Shaping a nanobody against a phosphate-binding protein

The starting design is a 112-residue nanobody that finds no well-defined position on its target, a phosphate ABC transporter substrate-binding protein from Pseudomonadota. All structures and binding effects here are computed and would need experiments to confirm them.

Target: MATIASAGSIAVITGADGKGVGVSKDEIANIYLGNSSTYGNDITANPVDHSTGSATRKKFLKAVIGKSEQDFARHWSTRRFSGRGNPPKQLSGDSAVKRWVAENPDAIGYIDGKSMDKTVKLLLIIP

Starting binder: EVQLVESGGGLVQAGGSLRLSCVASGIIISEHALAWYRQPPGNERDWVATIFGSIKTYADSVKGRFTVSRDNAKNTLYLQMNSLEPEDTATYYCWDYNSGIWGQGTLVTVSS

Co-folded model of the target and the binder:
């Protein structure tokens, strides 16, 4: 059973002023795969990602999307080649992700649960 | 099975106070991240407040007026609402971020 703010948990976040509501893991996966640009009641979702190789990214991709970094890159390579969008913007570290979502109300991101604080709004916990 | 049951809603005059309760079963409330949301009549569900470990966060529209808290012994989440305004009229829901379960809602009506 996952504990709040435990090592290893992932917090899916948006800005404190964002219109995001509680979302399912499947909805988050679809957003990061480019299958949807919205969640809930047509709330815009602009995903941001962590840098390739980060432990947080590897955990998120496996737990939420069910893909390795290589498989995720392959997925997006196919979509970019066929003109179906670009992969989520990559940011370096939890602090950068928090800052970005705080400044961009349509943005959605993820951080280590230990990094959760009052500057952002929580959407989902991945244990 | 996880259940969240809200209560404490009702009709209150502007400037008044109410305390909402959300009794949880099937989870240990101290181990979860939890929130209050509200849905004004004819509108979408809006975030109100979150409790996550020792962290409490609030929507700008309720800061200073609403306080989220919990009683771990009673497995209950609370929302203390003070200085209520007609704009606070809504059905209030609790949400468990870990299980992805909503409560059924409790209606709060604030008359002027």

Residues are numbered sequentially along each chain, not by an antibody scheme. Each round makes replacements in the running best, initially the starting design.

Round 1 places A33K in the binder's CDR1, and the target is predicted to find it a looser partner. A long, charged side chain succeeds a methyl group, but neither design docks reliably, so contacts cannot explain the loss.

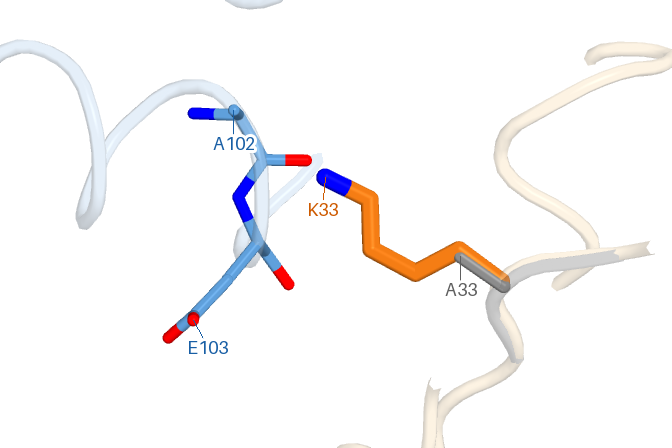
A33K near target Ala102 and Glu103, with the old binder laid onto the new pose, the old side chain gray, the new one orange and target residues blue. Only one of the repeated predictions is pictured each time, with dashes for its possible hydrogen bonds; only those that persist from model to model count as bonds in the text.

When introduced into CDR2 in round 2, F52K/G53S/I55P impairs predicted binding. It removes two hydrophobic side chains and restricts the backbone with proline, though without a dependable pose the cause stays open.

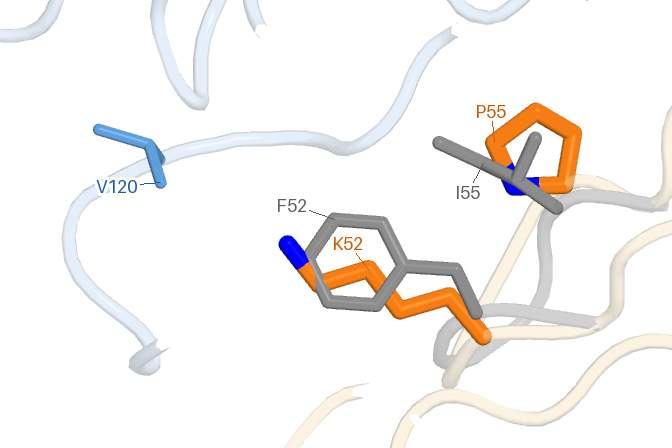
F52K and I55P near target Val120, with the old binder laid onto the new pose.

In round 3, G53W/I55D is computed to bind worse than the running best. CDR2 gains a bulky ring and a negative charge, and its placement remains uncertain. The starting design stays.

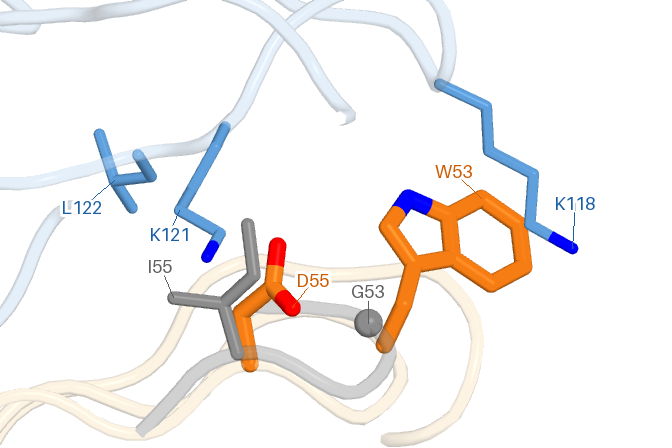
I55D and G53W near target Lys118, Lys121 and Leu122, with the old binder laid onto the new pose.

For H32S/K56Q, in round 4, predicted binding is higher, and the variant becomes the running best. A pose emerges in which binder Ser32 in CDR1 grazes target Ile4 and binder Gln56 in CDR2 grazes target Lys118. Shedding a positive charge near that lysine may help, but these faint contacts cannot apportion the credit.

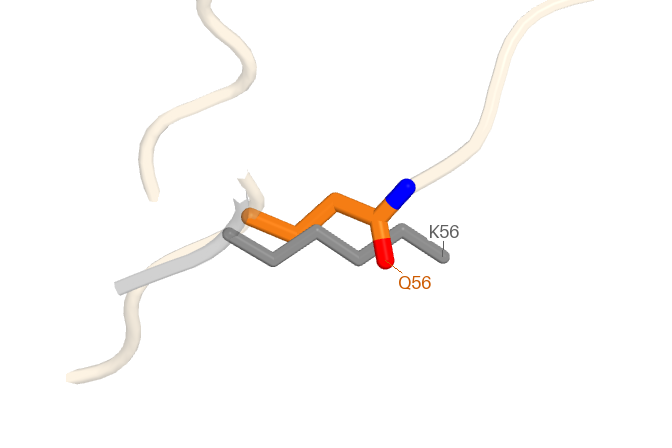
K56Q, with no target residue close enough to be drawn.

With A33F/G53I, round 5 is expected to give the target a much looser partner. Binder Ala33 had lain lightly against target Ile4, Leu122 and Ile125, and binder Gly53 against Ile4. The pose now becomes uncertain, perhaps because these spots lack room for large side chains, even hydrophobic ones.

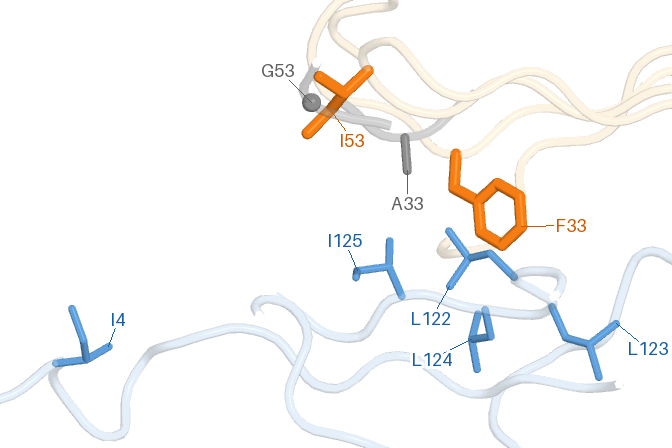
A33F and G53I with target Ile4 and Leu122 through Ile125.

In round 6, S32R/Q56T impairs modelled binding. The old side chains only brushed target Ile4 and Lys118, yet the variant has no reliable placement. Arginine may be an awkward neighbor for isoleucine, though its effect is not isolated.

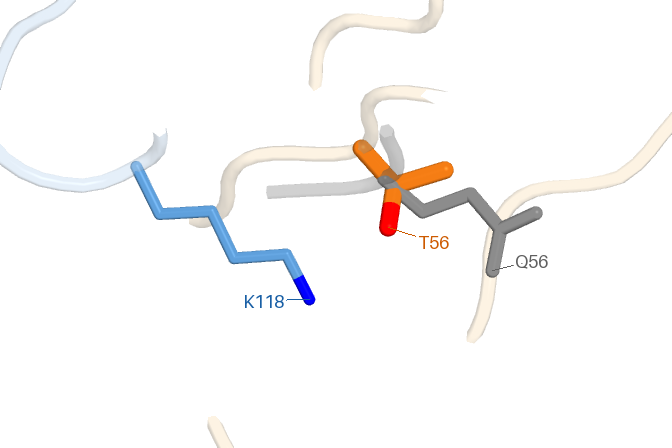
Q56T with target Lys118.

The T57N/N98F variant of round 7 is predicted to bind far worse. Binder Thr57 had rested on target Lys118, while Asn98 in CDR3 hydrogen-bonded to the backbone of target Ile125 and lay against Pro127. Phenylalanine cannot supply that side-chain bond, but either replacement could be what unsettles the pose.

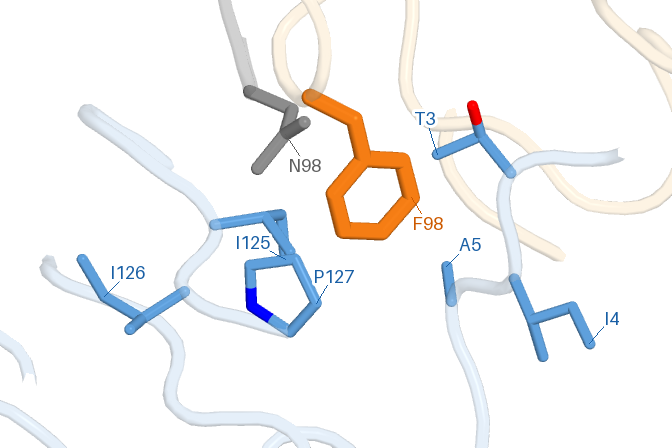
N98F with target Thr3 through Ala5 and Ile125 through Pro127.

For S32R/Y97M, in round 8, computed binding is lower. Binder Tyr97 had stretched along the target strand from Leu122 to Ile125, hydrogen-bonding to the Leu122 backbone and pairing main chains with Ile125. Methionine lacks both ring and polar tip, which, along with the arginine, may explain why no clear pose survives. The round 4 design stays.

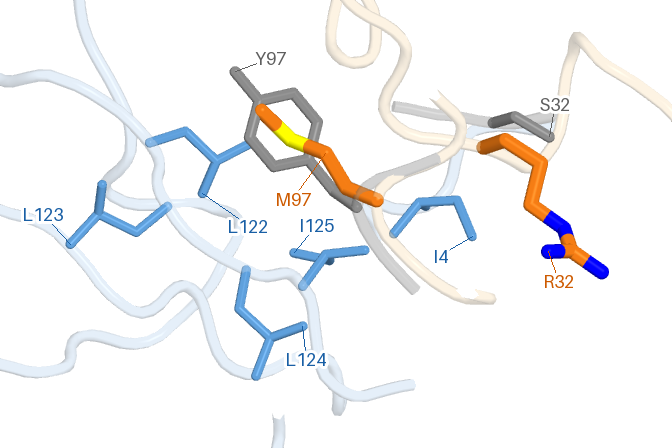
Y97M and S32R with target Ile4 and Leu122 through Ile125.

Given Y97H/G100A in round 9, the binder is predicted to be a much tighter partner and becomes the running best. Its His97 keeps both of tyrosine's hydrogen bonds and covers target Leu122 through Leu124. Its Ala100 skims target Ser24 and Leu124, where glycine had no steady contact.

The surrounding interface also shifts. Binder Trp95 gains a hydrogen bond to the target's Leu123 backbone, and binder Trp102 meets target Gly22. The binder loses hydrogen bonds from Glu44 to target Asn41 and from Asn98 to target Ile125, as well as Phe52's packing on Ile125. The smaller ring, the added methyl or both may seat CDR3 better.

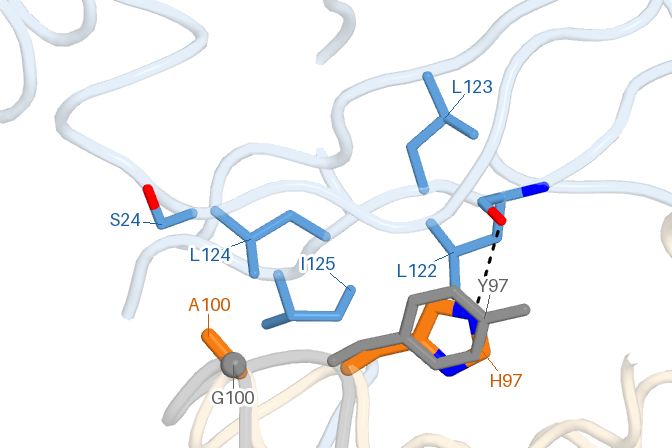
Y97H and G100A with target Ser24 and Leu122 through Ile125.

Introduced alone in round 10, N98I improves predicted binding and is kept. The binder's asparagine had been left just skimming target Ile4 and Ile125. Isoleucine packs against target Ile125 and Pro127, and binder His97 now also rests on Ile125. A nonpolar side chain plausibly suits this greasy patch better than an amide that has lost its hydrogen bond.

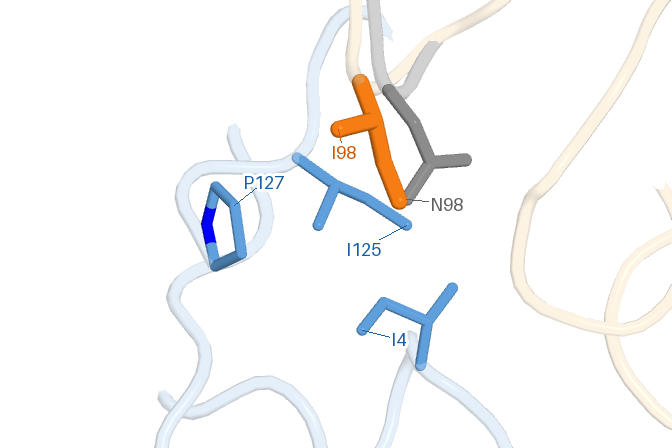
N98I with target Ile4, Ile125 and Pro127.

In round 11, S32R/H97Y/I98F is computed to bind far worse than the running best. Binder Tyr97 and Phe98 keep their predecessors' contacts with the target strand and Pro127, and position 32 has no steady partner before or after. The contacts do not explain the drop.

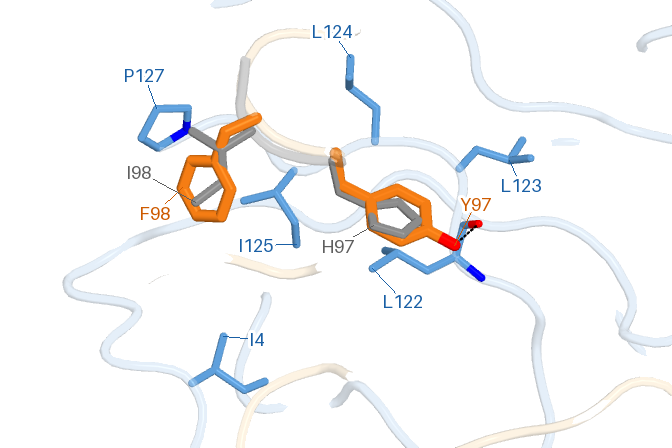
H97Y and I98F with target Ile4, Leu122 through Ile125, and Pro127.

For F52K/H97Y/I98D, in round 12, predicted binding is much lower, and the pose is no longer trustworthy. Binder Phe52 had leaned on target Met116, and binder Ile98 on target Ile125 and Pro127. Both become charged, and burying charges against nonpolar surfaces is probably costly, though the tyrosine may contribute too.

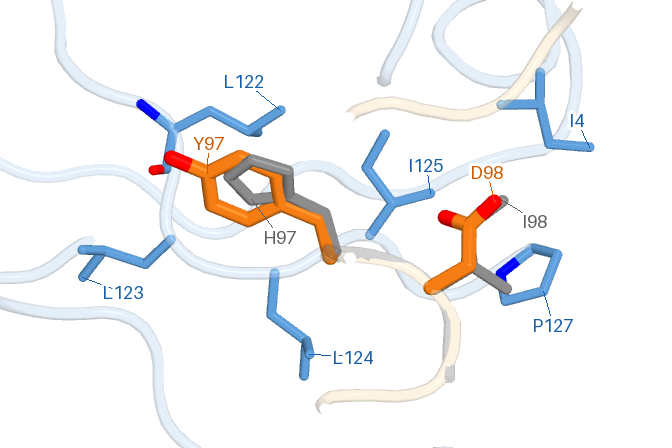
H97Y and I98D with target Ile4, Leu122 through Ile125, and Pro127, the variant laid onto the earlier design's pose.

With Q56D/W95H/I98W, round 13 is expected to yield a much looser partner. Binder Asp56 still only grazes target Lys118, and binder Trp98 keeps isoleucine's contacts. Binder His95 retains target Gly22 but gives up tryptophan's packing on Val23 and its bond to the Leu123 backbone. Binder His97 switches its hydrogen bond from target Leu122 to Leu123 and stops packing on Ile125. The smaller ring at 95 may leave a gap.

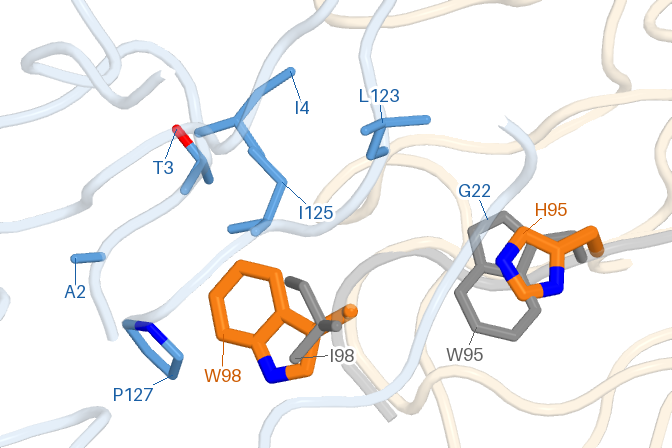
I98W and W95H with target Ala2 through Ile4, Gly22, Leu123, Ile125 and Pro127.

In round 14, W95M/A100N greatly impairs modelled binding, and no firm pose remains. Methionine offers neither tryptophan's broad face for target Gly22 and Val23 nor its hydrogen-bond donor for Leu123. Asparagine may also crowd the spot where binder Ala100 brushed target Ser24 and Leu124. The round 10 design stays.

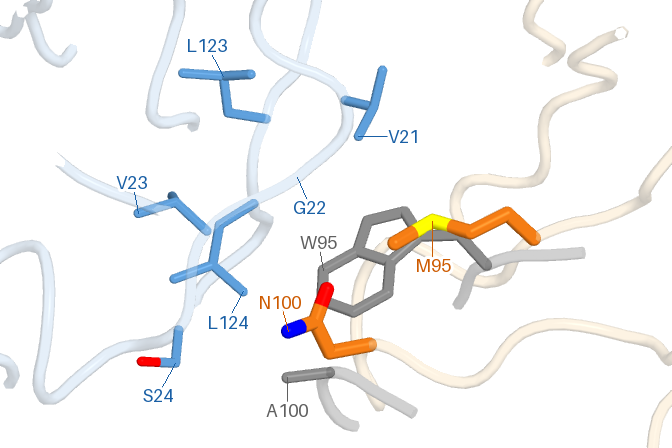
W95M and A100N with target Val21 through Ser24, Leu123 and Leu124.

The A33S/Q56I/T57N variant of round 15 is predicted to bind better and becomes the running best. Binder Ser33 settles against target Ile4, which alanine had only brushed, while position 56 still just grazes target Lys118. Binder Asn57 keeps threonine's packing on Lys118 and adds hydrogen bonds to the backbone of target Lys118 and Val120. Binder Thr50 and Phe52 gain packing on target Leu122, and Phe52 regains Ile125.

An amide suits an exposed loop backbone, so the new bonds are a plausible source of the gain. T57N also appeared in the losing round 7, however, so its value seems to depend on the accompanying residues.

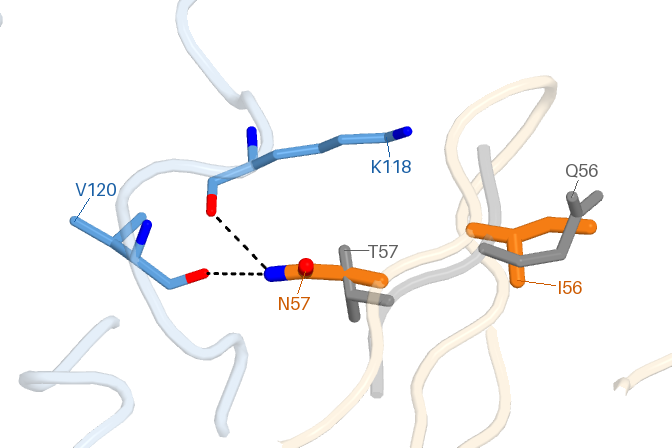
T57N and Q56I with target Lys118 and Val120.

For S32G/S33D/F52R, in round 16, computed binding is much lower and the pose becomes uncertain. Binder Ser32 and Ser33 had bordered target Ile4, and binder Phe52 had nestled among target Ile4, Ala5, Met116, Leu122 and Ile125. Two new charges at this hydrophobic patch are a likely cause, and glycine may also loosen CDR1.

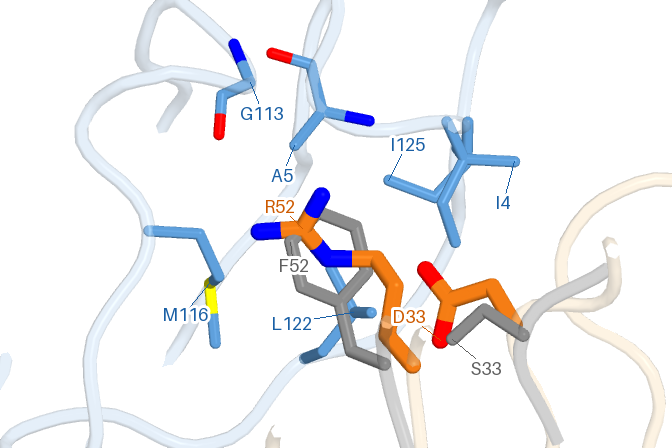
F52R and S33D with target Ile4, Ala5, Gly113, Met116, Leu122 and Ile125, the variant laid onto the earlier design's pose.

With G53F/I56V, round 17 is predicted to give the target a much looser partner, with no settled pose. Valine merely trims a side chain that hardly reached target Lys118. The likelier trouble is a large ring where binder Gly53 lay close to target Ile4.

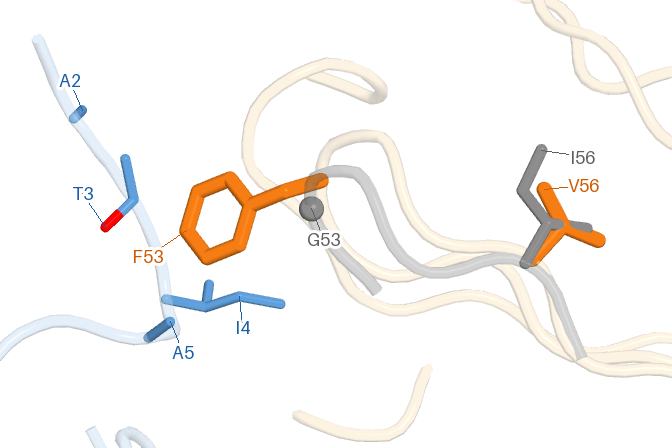
G53F and I56V with target Ala2 through Ala5, the variant laid onto the earlier design's pose.

The best design overall is that of round 15, carrying H32S/A33S/K56I/T57N/Y97H/N98I/G100A. Its interface is modelled with confidence, and it is predicted to bind far better than the start.

Final binder: EVQLVESGGGLVQAGGSLRLSCVASGIIISESSLAWYRQPPGNERDWVATIFGSIINYADSVKGRFTVSRDNAKNTLYLQMNSLEPEDTATYYCWDHISAIWGQGTLVTVSS

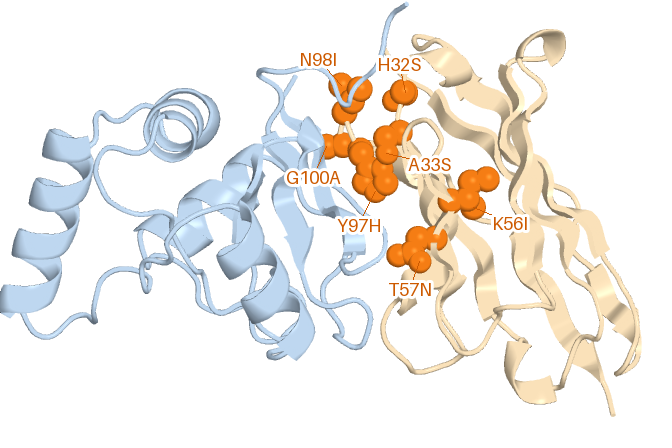
The final complex, with the target pale blue, the binder pale orange and the side chains that differ from the start as orange spheres.

The predictions favor a binder that follows the target's Lys121 to Ile125 strand, bonding to its backbone and covering the nonpolar surface beside it. In CDR3, that means a large ring with a hydrogen-bond donor at 95 (tryptophan), a compact polar ring at 97 (histidine), a branched hydrophobe at 98 (isoleucine) and a small residue at 100 (alanine). In CDR2, they favor phenylalanine at 52 for the patch around target Ile4, Met116 and Leu122, and asparagine at 57 for the Lys118 to Val120 backbone. The binder's framework adds Tyr37 on target Val21 and Gly22, Trp102 on Gly22, Trp47 on Lys121 and Glu44 on Ile43, while its Asp60 remains near the like-charged target Asp17.

The predictions lean against charge at binder positions 33, 52 and 98, bulk at 32, 33 and 53, aromatic rings at 98 and the loss of Trp95. Most of these cautions come from combined replacements, so they describe trends, not separate effects.